# Nanobody variants against a DUF1844 domain-containing protein

Target, a DUF1844 domain-containing protein from the Bacteroidota/Chlorobiota group: MEHNTNEILFLQLVMQNQQIAIMSMGKLKHPVTDKIERNLELAKISIDTLDMLKVKTKGNLSEYEEKFLDEVIRELKLNYVEEVNKDQGKGEKEMGEKENNEEKKEEK

Starting nanobody, numbered sequentially rather than by an antibody scheme: QLQLVESGGGLVQAGGSLRLSCTASGSVGNMGWFRQGPGKEREFVAVISWIDGSTFYVDSVKGRFTISRDNAKNTLYLQMNSLKSEDTAVYYCAALAAYPFTGFYWGKGTRVTVSS

Nothing was measured experimentally; all structures and binding effects were computational predictions.

## Phe101Pro

Phe101, in the binder's CDR3 loop, only grazed target Gln16. When proline was introduced there, predicted binding improved. Pro101 made a backbone hydrogen bond to target Gln16 and rested against target Ile20, while the backbone of binder Ala98 bonded to target Gln19. Proline restricts backbone rotation and may have held the loop in a shape suited to these glutamines. This mutant became the parent for the next comparison.

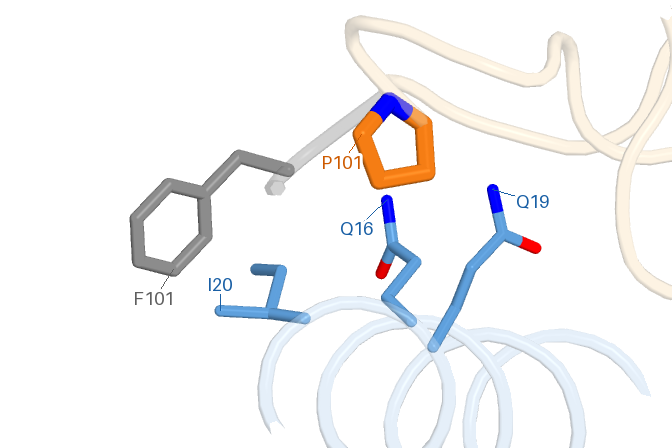
Phe101Pro near target Gln16, Gln19 and Ile20, with the earlier binder laid onto the new pose, the old side chain gray, the new one orange and target residues blue. The close-ups each come from a single predicted structure, whose polar contacts are dashed; the discussion ignores those that don't recur across predictions.

## Asn30Phe

Asn30, in the binder's CDR1, lay against target Met15 and hydrogen-bonded to its backbone, as well as to target Gln18 and Gln19. The predicted call for phenylalanine was essentially no change in binding. The ring contacted all three residues without those bonds, and binder Trp50 lost touch with target Gln19 and Leu28. Added packing perhaps offset the losses. The parent was kept.

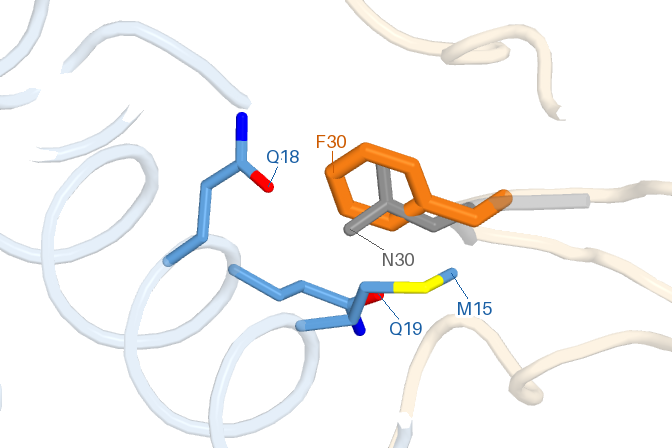
Asn30Phe beside target Met15, Gln18 and Gln19.

## Phe104Met

Late in CDR3, binder Phe104 covered Ile8, Gln12 and Met15 along a target helix, and its backbone bonded to that glutamine. In the methionine mutant, modelled recognition of the target was poorer. Met104 retained only the packing against target Gln12, and binder Asn30 lost its bond to the target Met15 backbone. A flexible, unbranched chain probably seated less securely than the ring. Phe104 stayed.

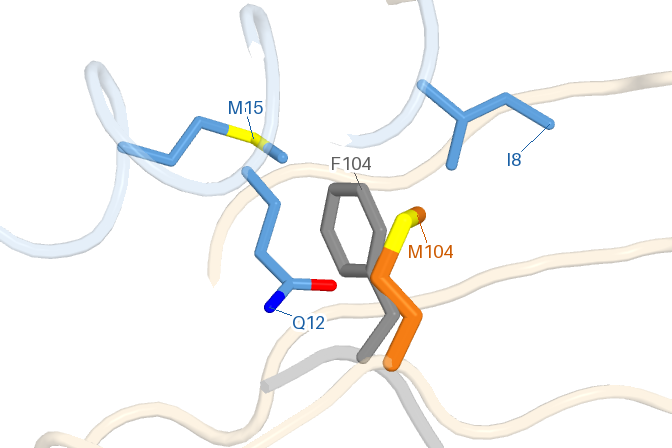
Phe104Met with target Ile8, Gln12 and Met15.

## Asn30Gln + Ser49Asn + Gly103Gln

Binder Asn30 bonded to target Met15, Gln18 and Gln19, whereas Ser49 in CDR2 only brushed target Gln18, and Gly103 in CDR3 skimmed target Gln12 and Gln16. After the three replacements, the binder showed a predicted gain in affinity over the parent.

Gln30 kept the bonds to target Met15 and Gln18 but not Gln19, Asn49 and Gln103 made only marginal contact, and binder Phe104 reached target Leu11. The contacts did not clearly explain the gain or single out a replacement. All three were carried forward.

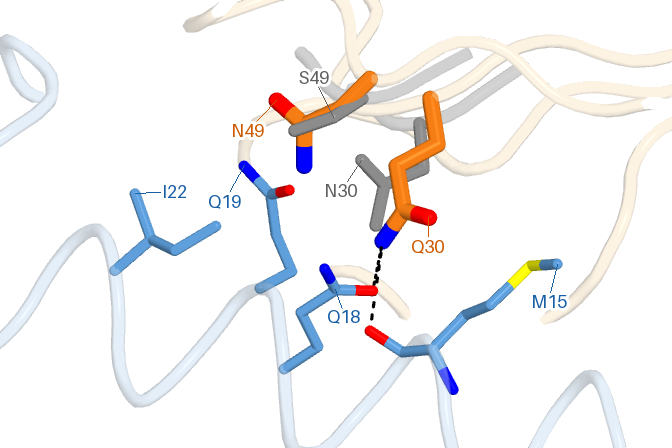
Asn30Gln and Ser49Asn near target Met15, Gln18, Gln19 and Ile22.

## Gln103Gly

Binder Gln103, in faint contact with target Gln12 and Gln16, was returned to glycine. The prediction marked this as roughly affinity-neutral. Glycine made the same faint contacts, suggesting that the preceding gain came from position 30, position 49 or both. The parent retained Gln103.

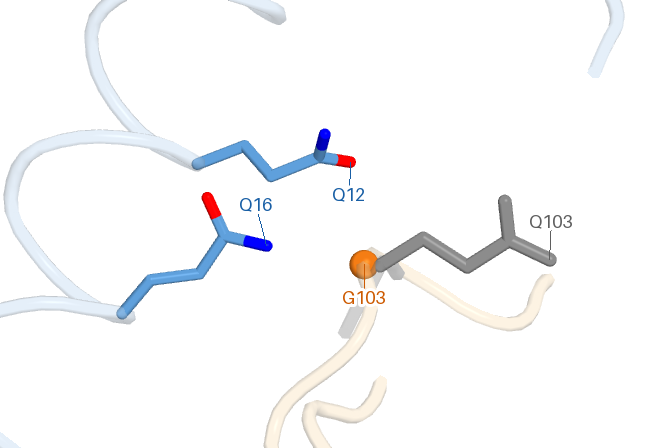
Gln103Gly beside target Gln12 and Gln16.

## Phe104Gln

Binder Phe104 now spanned target Ile8, Leu11, Gln12 and Met15. When glutamine took its place, predicted binding was greatly weakened. Gln104 touched and hydrogen-bonded to target Gln12 but left the three nonpolar residues, and binder Pro101 lost its bond to target Gln16. A polar amide was probably a poor cover for this hydrophobic patch. The mutant was dropped.

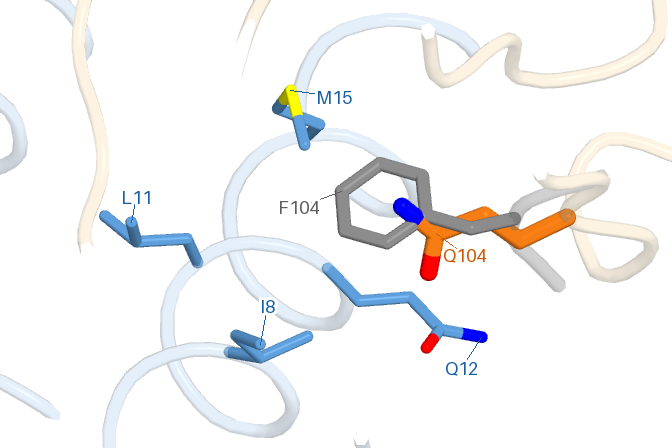
Phe104Gln with target Ile8, Leu11, Gln12 and Met15.

## Asp52Leu

Asp52, in the binder's CDR2, had no stable target contact in the parent, though it had sat near target Glu75 in the starting design. The predicted call for leucine was enhanced binding. Leu52 settled against target Ile22 and Glu75, and binder Ser54 gained a hydrogen bond to that glutamate. The replacement likely helped by adding nonpolar packing and removing a negative charge near an acidic residue. This mutant became the parent.

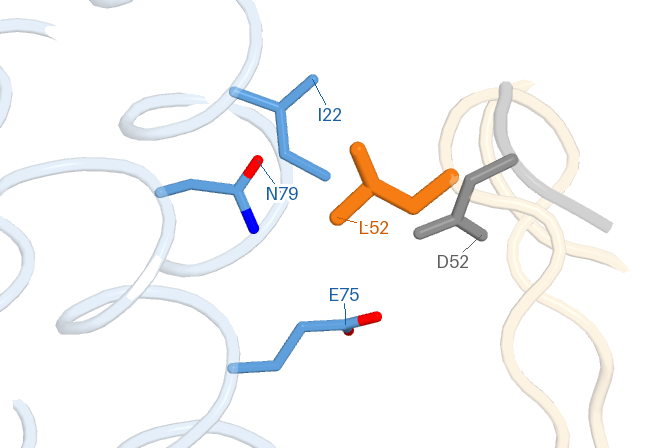
Asp52Leu near target Ile22, Glu75 and Asn79.

## Pro101Gln

Binder Pro101 lay against target Gln16 and Gln19, bonding to the former through its backbone. In the glutamine mutant, computed recognition was far poorer. Gln101 found no lasting partner, binder Thr102 lost its backbone bond to target Gln16, and binder Tyr99 traded target His30 and Pro31 for Ile20. These spreading changes fitted the idea that proline organized CDR3. Pro101 was kept.

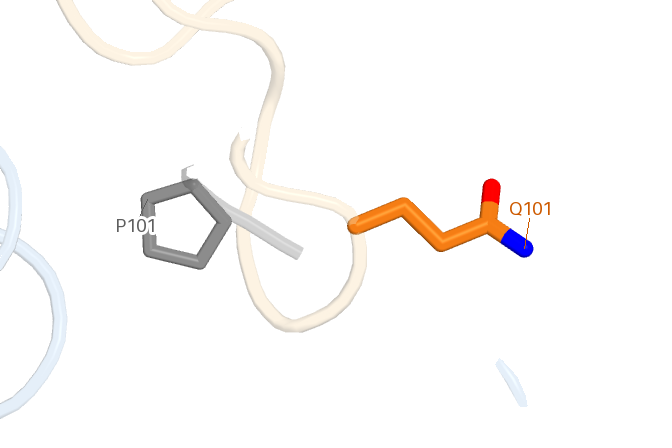
Pro101Gln, with the parent laid onto the mutant's pose.

## Gln103Gly, repeated

Binder Gln103 still only skimmed target Gln12 and Gln16 in the current parent. After its replacement by glycine, predicted affinity was about level with the parent's. The contacts were unchanged, again suggesting that this side chain contributed little. The parent stood.

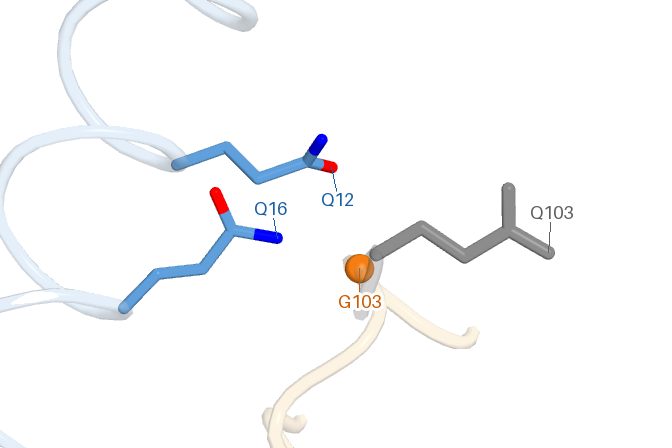
Gln103Gly with target Gln12 and Gln16.

## Ser54Arg + Tyr99Asp + Pro101Asn

Binder Ser54 bonded to target Glu75, binder Tyr99 rested on target Met23, His30 and Pro31, and binder Pro101 engaged target Gln16 and Gln19. The prediction classed their joint replacement as strongly affinity-reducing.

Arg54 formed a salt bridge with target Glu75, but Asp99 kept only target Pro31 and Asn101 had no stable contact. Binder Phe104 also left target Ile8 and Leu11. A disturbed CDR3 was a plausible cause, although the loss could not be divided among the replacements. None was adopted.

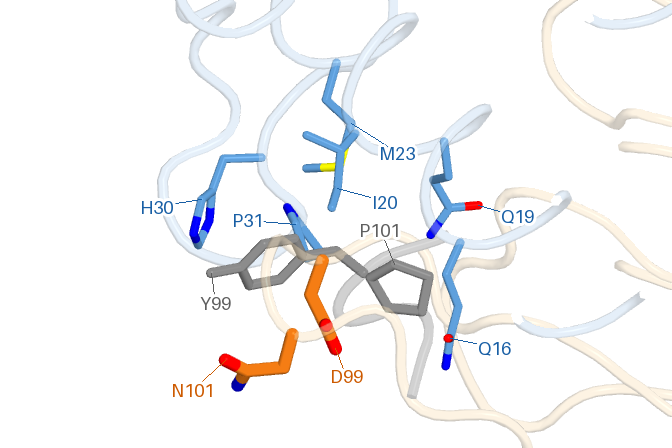
Tyr99Asp and Pro101Asn with target Gln16, Gln19, Ile20, Met23, His30 and Pro31.

## Gln30Phe + Phe56Tyr + Tyr99Ser

Binder Gln30 bonded to the target Met15 backbone, and binder Phe56, just past CDR2, lay on target Lys67, Phe68 and Glu71. Binder Tyr99 met target Met23, His30 and Pro31. When all three were replaced, predicted binding fell sharply.

Phe30 touched target Met15 and Gln18 without the backbone bond, and Ser99 reached only target Pro31. Tyr56 hydrogen-bonded to target Gln18 and Glu75 and exchanged target Lys67 for Val72. Losses at binder positions 30 and 99 may have outweighed the new bonds, but Tyr56 was never assessed alone. The parent was retained.

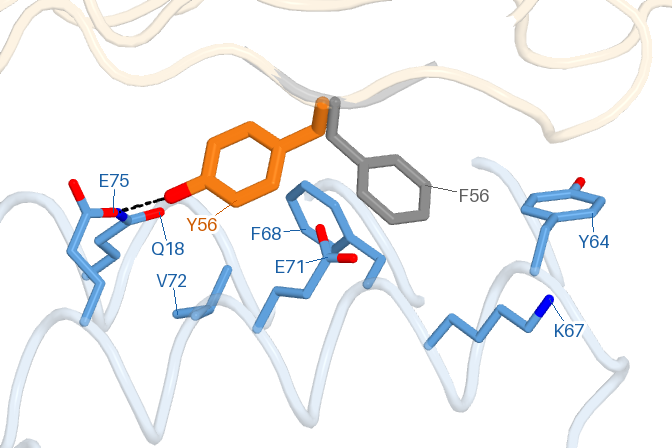
Phe56Tyr among target residues including Gln18, Lys67, Phe68, Glu71, Val72 and Glu75.

## Leu96Thr

Leu96, early in the binder's CDR3, sat against target Met15 and Gln16. The predicted call for threonine was reduced binding. Thr96 made no persistent contact and binder Pro101 lost its bond to target Gln16, although binder Gln30 gained one to target Gln19. The shorter, more polar side chain probably could not fill leucine's space. Leu96 stayed.

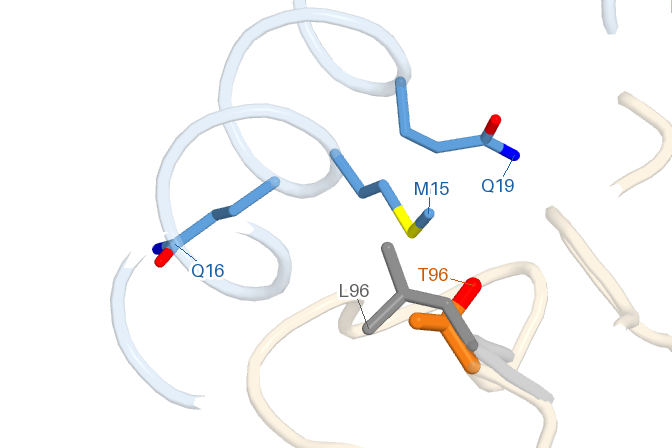
Leu96Thr near target Met15, Gln16 and Gln19.

## Gln30Trp

Binder Gln30 both touched target Met15 and bonded to its backbone. In the tryptophan mutant, modelled recognition was poorer. Trp30 contacted target Met15, Gln18 and Phe68 and bonded to Gln18, but the backbone bond vanished. Binder Val47 and Val58 also lost target Phe68 and Tyr64, respectively. The bulky ring may have gained its contacts at its neighbors' expense. It was not kept.

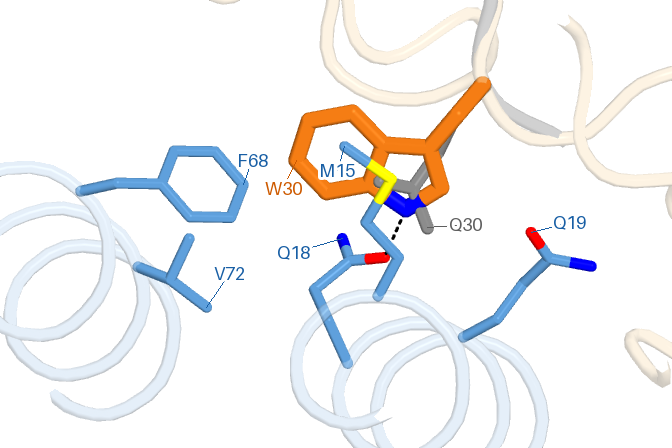
Gln30Trp with target Met15, Gln18, Gln19, Phe68 and Val72.

## Gln30Tyr

The same binder glutamine, anchored on target Met15, was changed to tyrosine. After this replacement, the binder showed a predicted loss in affinity. Tyr30 lay on target Met15, Gln18 and Gln19 and bonded to Gln18 instead of the Met15 backbone, while binder Val47 again left target Phe68. Rings apparently fitted less well than glutamine, though the missing bond was an incomplete explanation, since phenylalanine had matched asparagine without it. Gln30 remained.

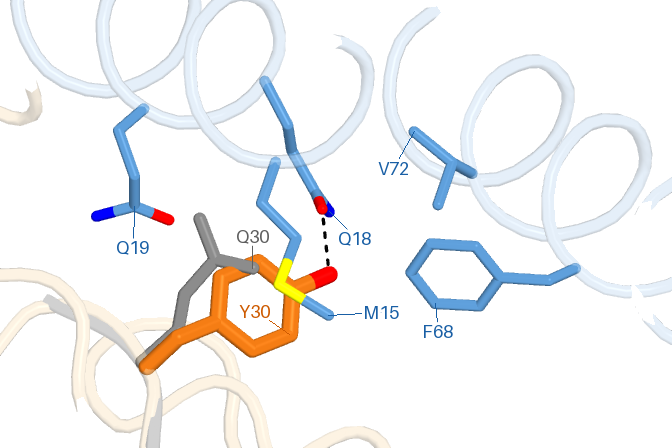
Gln30Tyr with target Met15, Gln18, Gln19, Phe68 and Val72.

## Gln30Thr + Ser54Arg + Gln103Tyr

Binder Gln30 and Ser54 bonded to target Met15 and Glu75, respectively, while binder Gln103 grazed target Gln12 and Gln16. The combination was predicted to be strongly affinity-reducing. Thr30 touched target Met15 without the backbone bond, Arg54 formed a salt bridge with target Glu75, and Tyr103 remained peripheral. Threonine may have been too short to make the bond, but the individual effects were unresolved. The mutant was set aside.

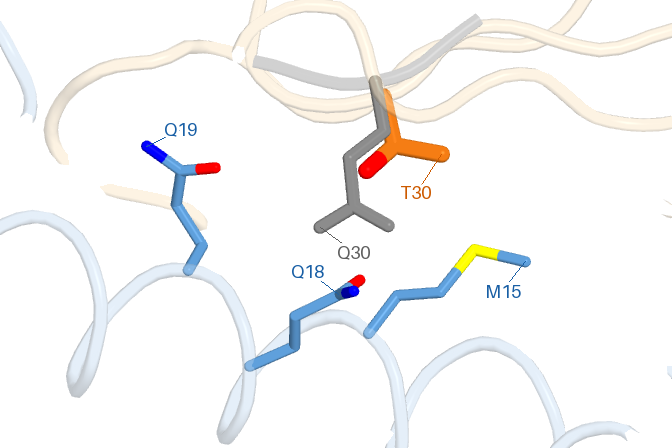
Gln30Thr beside target Met15, Gln18 and Gln19.

## Phe104Leu

Binder Phe104 lay across target Ile8, Leu11, Gln12 and Met15, with its backbone bonded to the glutamine. When leucine was introduced into the parent, predicted binding was essentially unchanged. Leu104 gave up target Ile8 and Leu11 but kept the backbone bond and the packing against target Gln12 and Met15. Methionine and glutamine had both lost that bond and the Met15 contact, so a branched, nonpolar side chain seemed to preserve what mattered most. The parent kept Phe104.

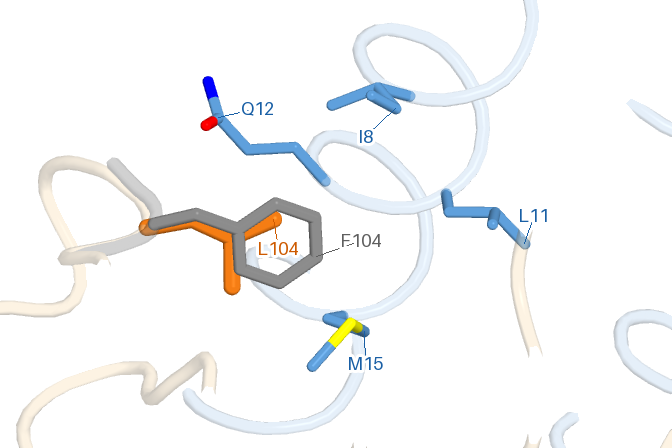
Phe104Leu with target Ile8, Leu11, Gln12 and Met15.

## Ser54Arg

Binder Ser54, the CDR2 hydrogen-bond partner of target Glu75, was now replaced alone. The predicted call for arginine was reduced binding. The salt bridge formed again, but binder Leu52 lost target Glu75, binder Ile51 lost target Lys27, and binder Ala98 lost its bond to target Gln19. Accommodating the long side chain probably cost more than the charge pair returned. Ser54 was kept.

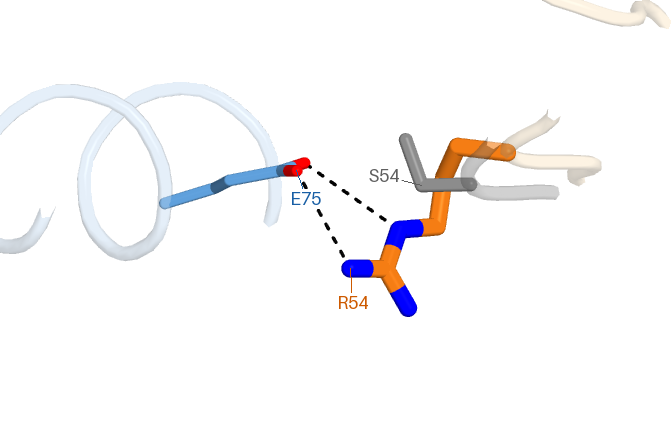
Ser54Arg with target Glu75.

## Asn49Ile

Binder Asn49 had only glancing contact with target Gln18 and Ile22. In the isoleucine mutant, modelled recognition was far poorer. Ile49 rested against target Gln18, binder Glu41 reached target Thr5, and binder Phe104 left target Leu11. These small shifts did not explain so large a loss, though a bulky, nonpolar branch may have fitted badly where serine and asparagine had been tolerated. Asn49 stayed.

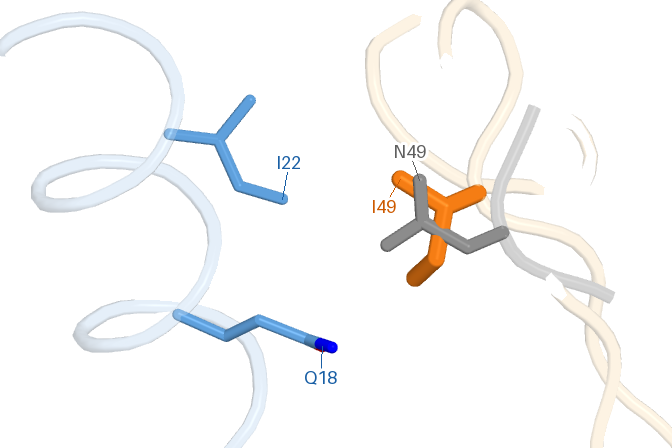
Asn49Ile beside target Gln18 and Ile22.

## Asn30Gln + Ser49Asn + Asp52Leu + Phe101Pro + Gly103Gln

The best design overall was the parent that carried these five replacements. Its predicted binding was far better than the starting nanobody's, and its interface was modelled with confidence.

Final sequence: QLQLVESGGGLVQAGGSLRLSCTASGSVGQMGWFRQGPGKEREFVAVINWILGSTFYVDSVKGRFTISRDNAKNTLYLQMNSLKSEDTAVYYCAALAAYPPTQFYWGKGTRVTVSS

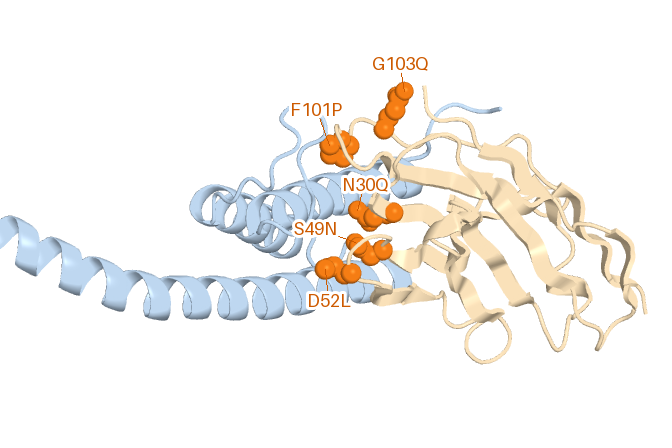
The whole final complex, with the target pale blue, the binder pale orange and the side chains that differ from the start as orange spheres.

The predictions favored a binder that covered the target helix from Ile8 to Met23, with nonpolar side chains around target Met15 and CDR3 backbone hydrogen bonds to target Gln12, Gln16 and Gln19. On the binder, that meant leucine at 96, proline at 101, and phenylalanine or leucine at 104. They also favored binder Gln30 and Asn49 near target Met15 and Gln18, and nonpolar Leu52 with small, polar Ser54 facing target Ile22 and Glu75. The rings of binder Phe56 and Tyr99 covered the target surface around Phe68 and Pro31, respectively, though neither was varied alone. Binder position 103 accepted glycine or glutamine.

The predictions disfavored polar replacements at binder positions 96, 101 and 104, methionine at 104, tryptophan or tyrosine at 30, isoleucine at 49, aspartate at 52, and arginine at 54 despite its salt bridge.